# Nanobody design against a DUF503 domain-containing protein

The target is a DUF503 domain-containing protein, with this sequence: MFELIIKAIEVQLFIFNAYSLKDKRSVVRSLIEKIKNRFNVSICETDNLSLWNKATIAIACVSNAAAHCDQIMDKVINFIDGDDRVEVTNISTIM

The starting nanobody, numbered sequentially along its chain: QVQLVESGGGLVQAGGSLRLSCAASGFTSEIILTAWYRQAPGKEREWVAAIRADTGSTKYADSVKGRFTISRDNAKNTVYLQMNSLKPEDTAVYYCYVLSDDNYWGQGTQVTVSA

The two are predicted to dock like this:
């Protein structure tokens, strides 16, 4: 009777003003914390951990309705797009 | 062969204007964005402005918002930086940058703003 929906995306980012791993980590951690505070999602950095100007984050949503996960993901992407420190360069579906 | 050629730099008094150009050629992969960076003597290179190739959407560093405008002319494969209300702290070498399959940098053009 209960429908379980799990959706996850991978978002690739370019960081405009990163010249060290420390600079990148500061921006990415700040962005992740802002997303966690505003949206009911699980989120972490998953790839490009050694690159200074690139980051990959994974975002997951759990719901009983696929449309709800899609709406949350769209809002999260729009939130990221509004951050002038980064640029979304790719979005792909993981599950 | 990829080439990025900046032009339009020079000496200008504070409050003046300059327009920089970045002509791109030789790209075989999709360009994702074009940006301007600058580097003052003894400082790290800093980002100034960017424009997306697909949408034309723009982003600016806080230090230049309202004074600088990035734009593009797809027919000429050229990106511009209109710099108004220039200040001495804008003095730097300005570099064109393209994100595509790799990072591509121009040679730079000097901008000097005198008091």
């Amino acid at each position: 009777m209960f429908e379980l929906i799990i959706k996850a995306i991978e978002v690739q980012l370019f960081i405009f003003n990163a010249y060290s791993l420390k600079d990148k980590r500061s921006v990415v951690r700040s962005l992740i914390e802002k997303i966690k505070n505003r949206f009911n999602v699980s989120i972490c950095e998953t790839d490009n951990l050694s690159l200074w100007n690139k980051a990959t984050i994974a975002i997951a949503c759990v719901s009983n309705a696929a449309a709800h996960c899609d709406q949350i993901m769209d809002k999260v992407i729009n939130f990221i797009d509004g951050d002038d420190r980064v640029e979304v360069t790719n979005i792909s579906t993981i599950m | 062969q990829v080439q990025l050629v900046e032009s339009g730099g020079g000496l200008v008094q504070a409050g003046g204007s300059l327009r920089l150009s970045c002509a791109a050629s030789g790209f075989t992969s999709e360009i994702i964005l074009t940006a301007w960076y600058r580097q003052a003597p003894g400082k790290e290179r800093e980002w100034v402005a960017a424009i997306r190739a697909d949408t034309g959407s723009t982003k600016y560093a806080d230090s230049v918002k309202g004074r600088f405008t990035i734009s593009r002319d797809n027919a000429k494969n050229t990106v511009y930086l209109q710099m108004n209300s220039l200040k001495p702290e804008d003095t730097a070498v300005y570099y064109c940058y393209v994100l595509s399959d790799d990072n591509y940098w121009g040679q730079g053009t000097q901008v000097t703003v005198s008091a």

All structures and effects described here are predicted, and none rests on a binding measurement.

## The CDR loops and the target's strands

Step 1 changes S to F at position 29, in the binder's CDR1, and is computed to be neutral. Neither side chain keeps steady contact with the target, so the ring seems to have nothing to pack against. S29 stays.

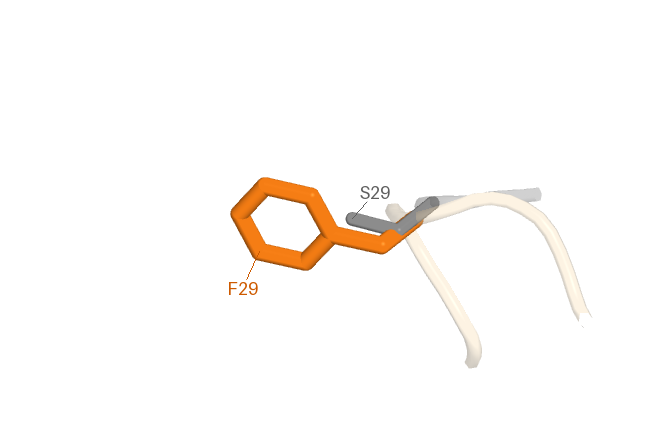
S to F at position 29, with no target residue near enough to draw; close-ups show old side chains in gray, new ones in orange and target residues in blue. These views use one predicted model apiece and draw its polar contacts as dashes; some don't hold up in repeat predictions, and the text doesn't count them.

Step 2, R to V at position 52 in CDR2, is computed to be unfavorable. Arginine lies against the target's E87, forms a salt bridge with it and hydrogen bonds to the backbone of neighboring V88. Valine keeps only the packing. Losing those polar links probably explains the result, and R52 stays.

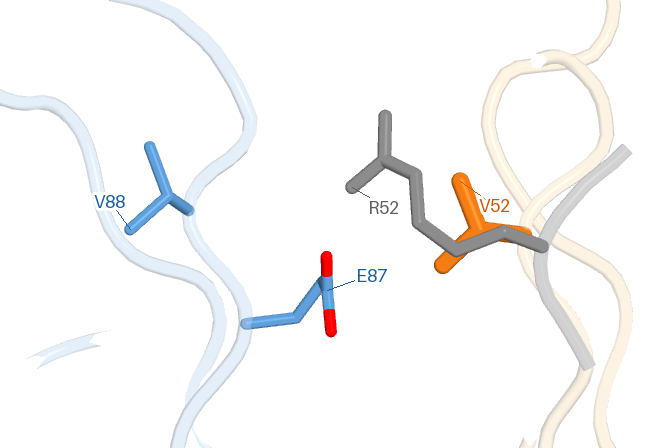
R to V at position 52, beside target E87 and V88.

Step 3 combines A to M at position 50 in CDR2 with N to D at position 103 in CDR3, and the pair is computed to be favorable. Alanine contacts the target's F16, while the longer methionine also reaches E87. Where asparagine only grazes the target's N53, aspartate hydrogen bonds to it and forms a salt bridge with K54. Either change could be responsible, and both enter the working design.

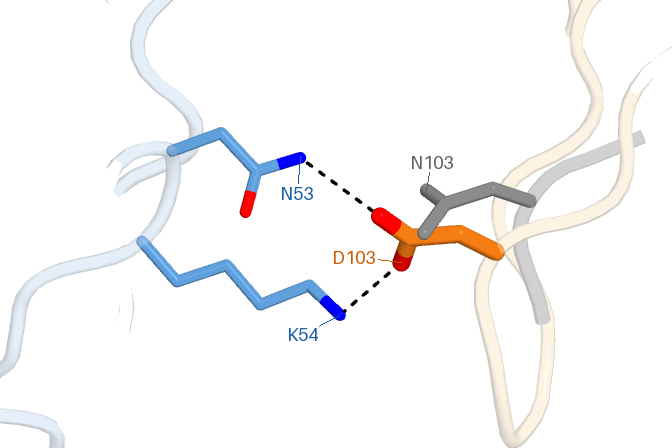
N to D at position 103, with target N53 and K54.

In step 4, Y to F at position 97 in CDR3 is computed to be favorable. Both rings rest against the target's F14, so the contacts alone do not explain the gain. Possibly the tyrosine hydroxyl is costly to shield from water beside that nonpolar ring. F97 is carried forward.

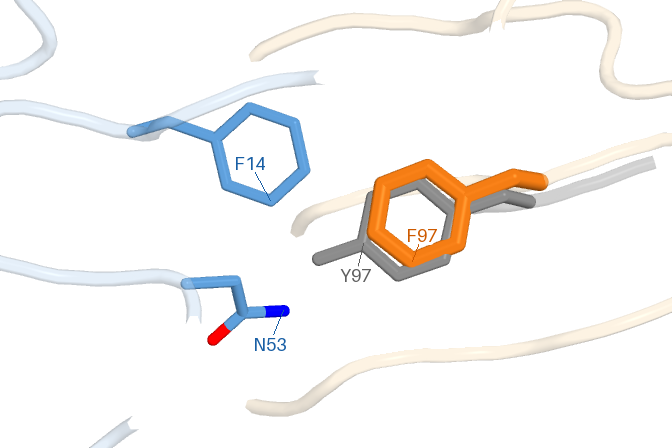
Y to F at position 97, near target F14 and N53.

## The surface around target F16 and E87

Step 5 changes L to Y at position 33 in CDR1 and is computed to be strongly unfavorable. Leucine packs against the target's E87, and tyrosine extends to F14 and F16 as well. Broader contact is evidently not enough, perhaps because it puts a hydroxyl in nonpolar surroundings. The working design keeps L33.

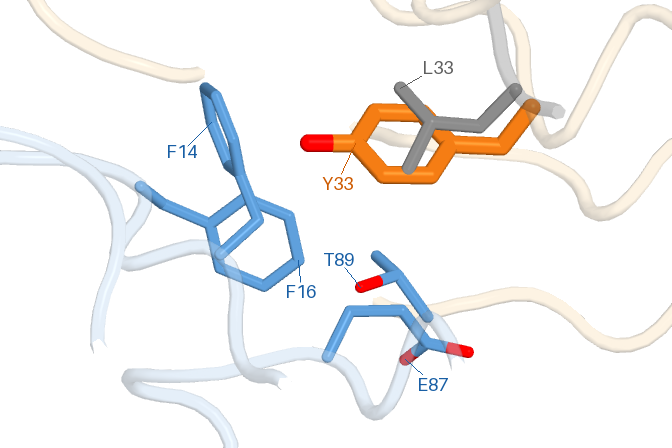
L to Y at position 33, among target F14, F16, E87 and T89.

Step 6, L to V at position 33, is computed to be unfavorable. The shorter side chain gives up leucine's packing on the target's E87 and merely brushes that residue and F14. It probably leaves space unfilled, and it is not kept.

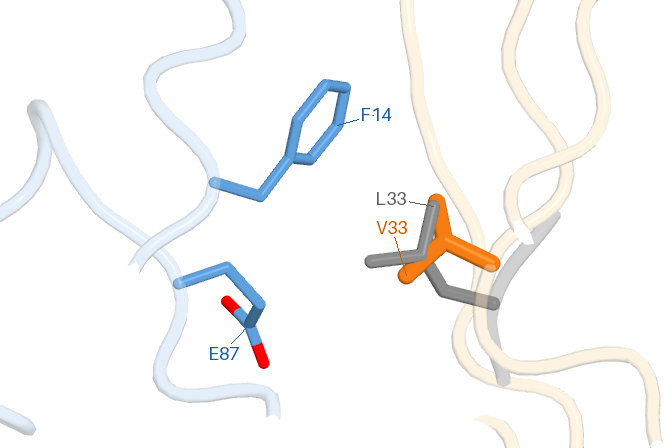
L to V at position 33, with target F14 and E87.

For step 7, K to D at position 59 in CDR2, the computed effect is unfavorable. Lysine lies against the target's F16, hydrogen bonds to the backbone of D81, D83 and V86, and pairs with the charge of E87. Aspartate retains only a faint contact with D84. A short acid cannot donate those bonds and is likely repelled by this acidic patch, so K59 remains.

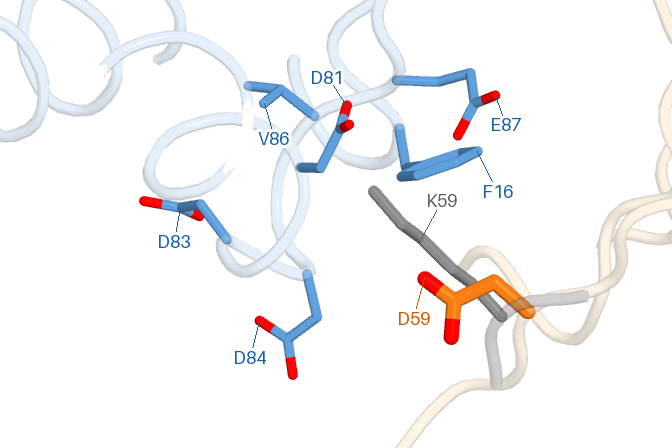
K to D at position 59, near target F16, D81, D83, D84, V86 and E87.

Step 8 changes L to F at position 33 and is computed to be favorable. Phenylalanine keeps leucine's contact with the target's E87 and adds F14 and F16. Elsewhere, the binder's L99 now packs against target T89, while its K59 loses touch with F16. The ring meets the same residues as tyrosine, which points to the hydroxyl as the problem in step 5. F33 joins the working design.

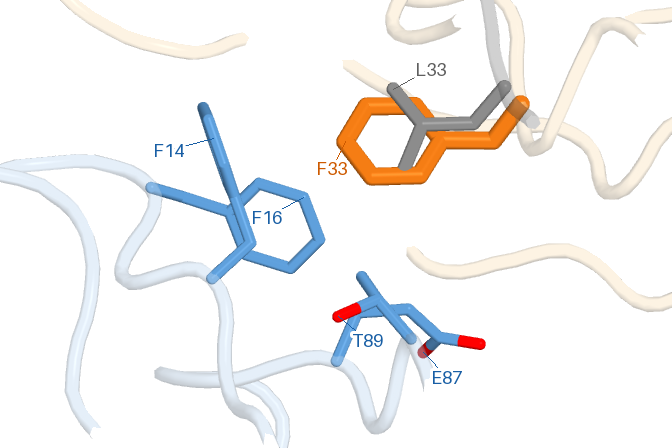
L to F at position 33, among target F14, F16, E87 and T89.

Step 9 pairs K to R at position 59 with D to E at position 103, and is computed to make little difference. Arginine keeps the links to the target's D81, D83 and E87 and loses the backbone bond to V86. It adds packing on F16 and D84, plus a salt bridge with D84. Glutamate repeats aspartate's interactions with target N53 and K54, and the binder's L99 leaves T89. Both changes preserve charge, which may explain the tolerance, but neither is adopted.

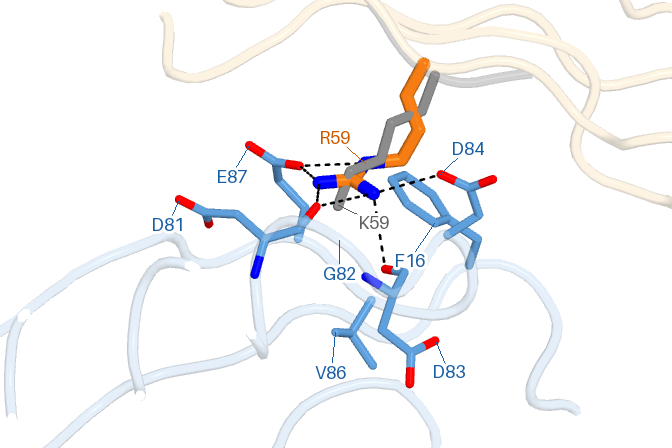
K to R at position 59, near target F16, D81, D83, D84, V86 and E87.

In step 10, K to E at position 59 is computed to be unfavorable. Lysine's backbone hydrogen bonds and its salt bridge with the target's E87 disappear, leaving a negative charge close to target D84. Both acids tried here do worse, which suggests that the site needs a positive hydrogen bond donor. K59 stays.

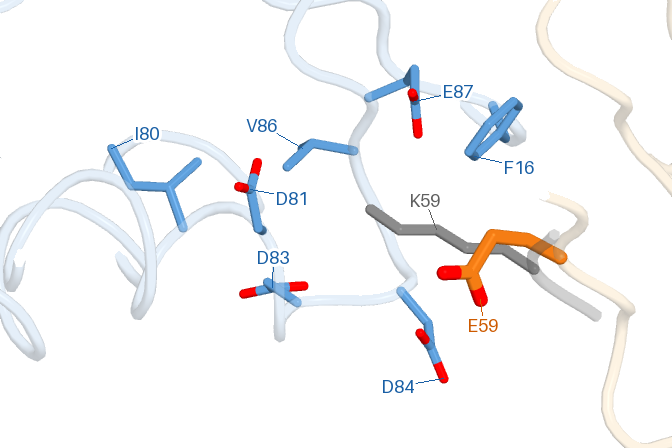
K to E at position 59, near target D81, D83, D84, V86 and E87.

## CDR1 and CDR3 around target F14

Step 11, D to S at position 103, is computed to be roughly neutral. Serine loses the bonds to the target's N53 and K54 and only skims F14. The binder's W47 gains contact with target D84, while its L99 loses T89. The salt bridge therefore looks dispensable, hinting that M50 mattered more in step 3, although that change is never tested alone. D103 remains.

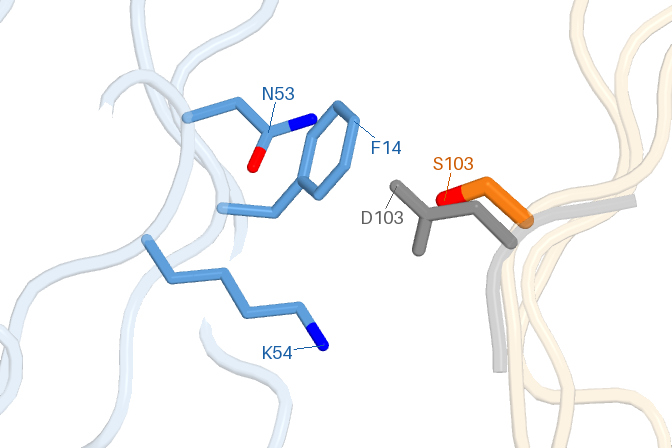
D to S at position 103, with target F14, N53 and K54.

Step 12 makes F to Y at position 33 together with D to T at position 103, and is computed to be strongly unfavorable. Tyrosine meets the target's F14, F16 and E87 just as phenylalanine does, while threonine makes no lasting contact. The binder's I32 and L99 both lose target T89, and its K59 regains F16. Steps 5 and 11 make the hydroxyl at 33 the likelier cause, though threonine may contribute. Neither change is kept.

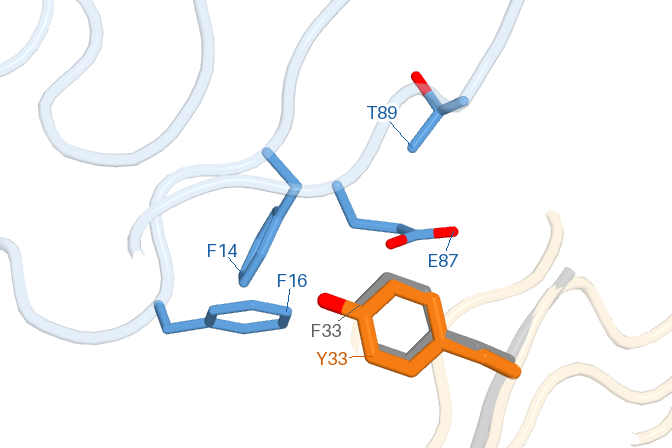
F to Y at position 33, among target F14, F16, E87 and T89.

The change in step 13, F to I at position 33, is computed to be unfavorable. Isoleucine still packs against the target's F14 and E87 but no longer against F16, which the binder's K59 touches again. A branched side chain apparently covers this aromatic surface less well than a flat ring, so F33 stays.

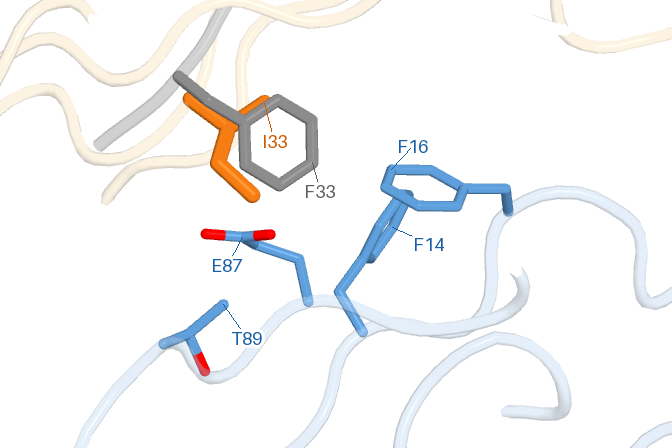
F to I at position 33, with target F14, F16, E87 and T89.

Step 14 combines F to I at position 33 with F to H at position 97, and the computed effect is strongly unfavorable. Isoleucine now contacts only the target's E87, histidine still lies against F14, and the binder's K59 returns to F16. The loss exceeds that from isoleucine alone, suggesting that a polar ring suits position 97 poorly, in line with step 4. Both changes are dropped.

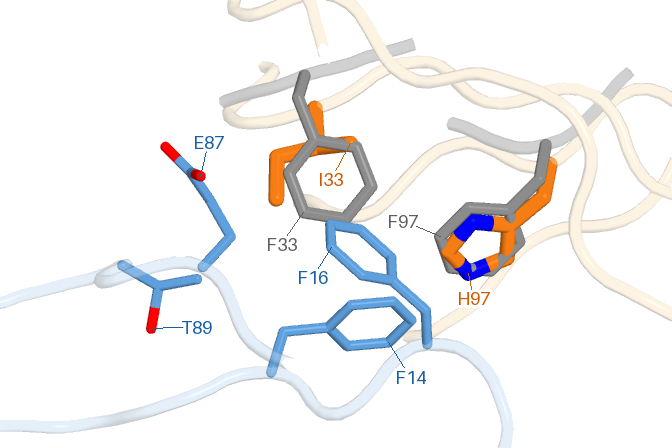
F to I at position 33 and F to H at position 97, with target F14, F16, E87 and T89.

Step 15 restores two starting residues, F to L at position 33 and D to N at position 103, and is computed to be unfavorable. Leucine gives up the target's F14 and F16, asparagine trades aspartate's bonds for a light touch on N53, and the binder's K59 regains F16. Given step 8, losing the ring could be explanation enough. The working design is unchanged.

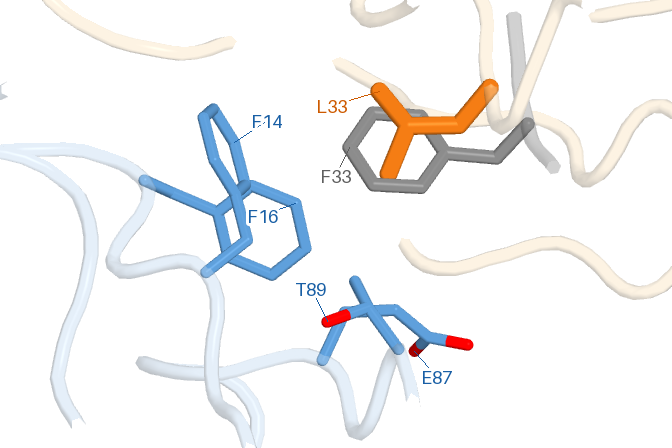
F to L at position 33, with target F14, F16, E87 and T89.

In step 16, F to N at position 33 is computed to be strongly unfavorable. The complex cannot be placed with confidence, so no new contacts can be described. A small polar amide presumably cannot replace the ring's packing against the target's F14, F16 and E87, and F33 is retained.

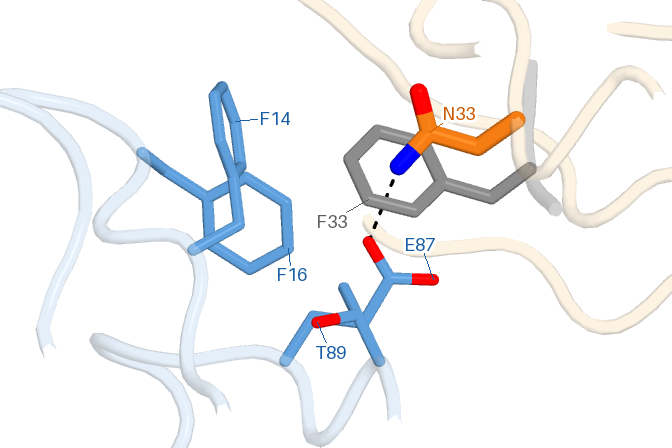
F to N at position 33, with target F14, F16, E87 and T89.

Step 17, L to E at position 99 in CDR3, is computed to be about neutral. Glutamate keeps leucine's contact with the target's F14 and exchanges packing on T89 for a salt bridge with K54. The gain and loss may cancel, and L99 stays.

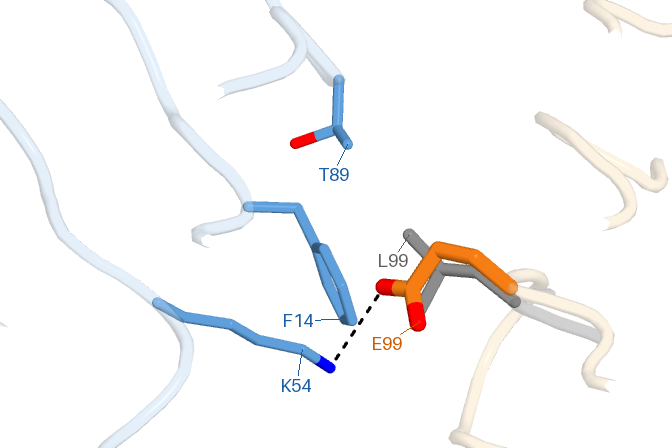
L to E at position 99, with target F14, K54 and T89.

## What the target wants at the interface

The best design is the working design from step 8, carrying F33, M50, F97 and D103. It is computed to be far more favorable than the start, and its interface is predicted with confidence.

Its sequence is: QVQLVESGGGLVQAGGSLRLSCAASGFTSEIIFTAWYRQAPGKEREWVAMIRADTGSTKYADSVKGRFTISRDNAKNTVYLQMNSLKPEDTAVYYCFVLSDDDYWGQGTQVTVSA

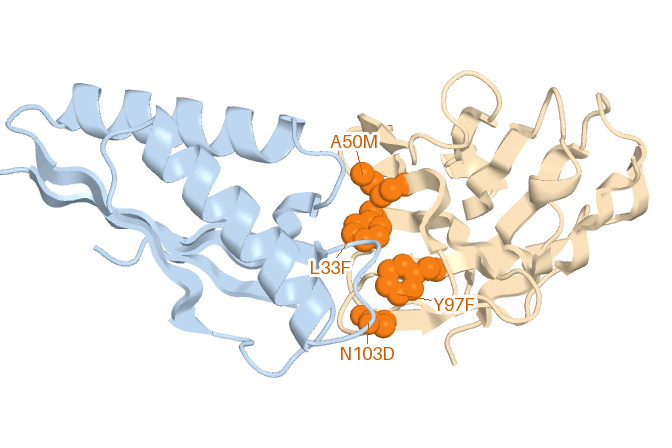
The final complex, with the target in pale blue, the binder in pale orange and side chains that differ from the start as orange spheres.

The predictions favor nonpolar packing over the target's F14 and F16. Phenylalanine does best among the residues tried at binder positions 33 and 97, and M50 adds packing, though its own contribution is unresolved. The untested framework residues Y37 and W47 also cover F16 and, with R45, hydrogen bond along the target's F16 to Y19 loop.

Beside that patch, the predictions favor long, positive side chains: R52 for the target's E87 and V88 backbone, and K59, or possibly arginine, for E87 and the backbone from D81 to V86. Binder positions 29, 99 and 103 look more tolerant, and salt bridges to target K54 show no clear benefit of their own.

The predicted liabilities are acids at 59, valine at 52, polar rings at 97, and smaller or polar residues at 33. That includes tyrosine at 33, even though it touches the same target residues as phenylalanine.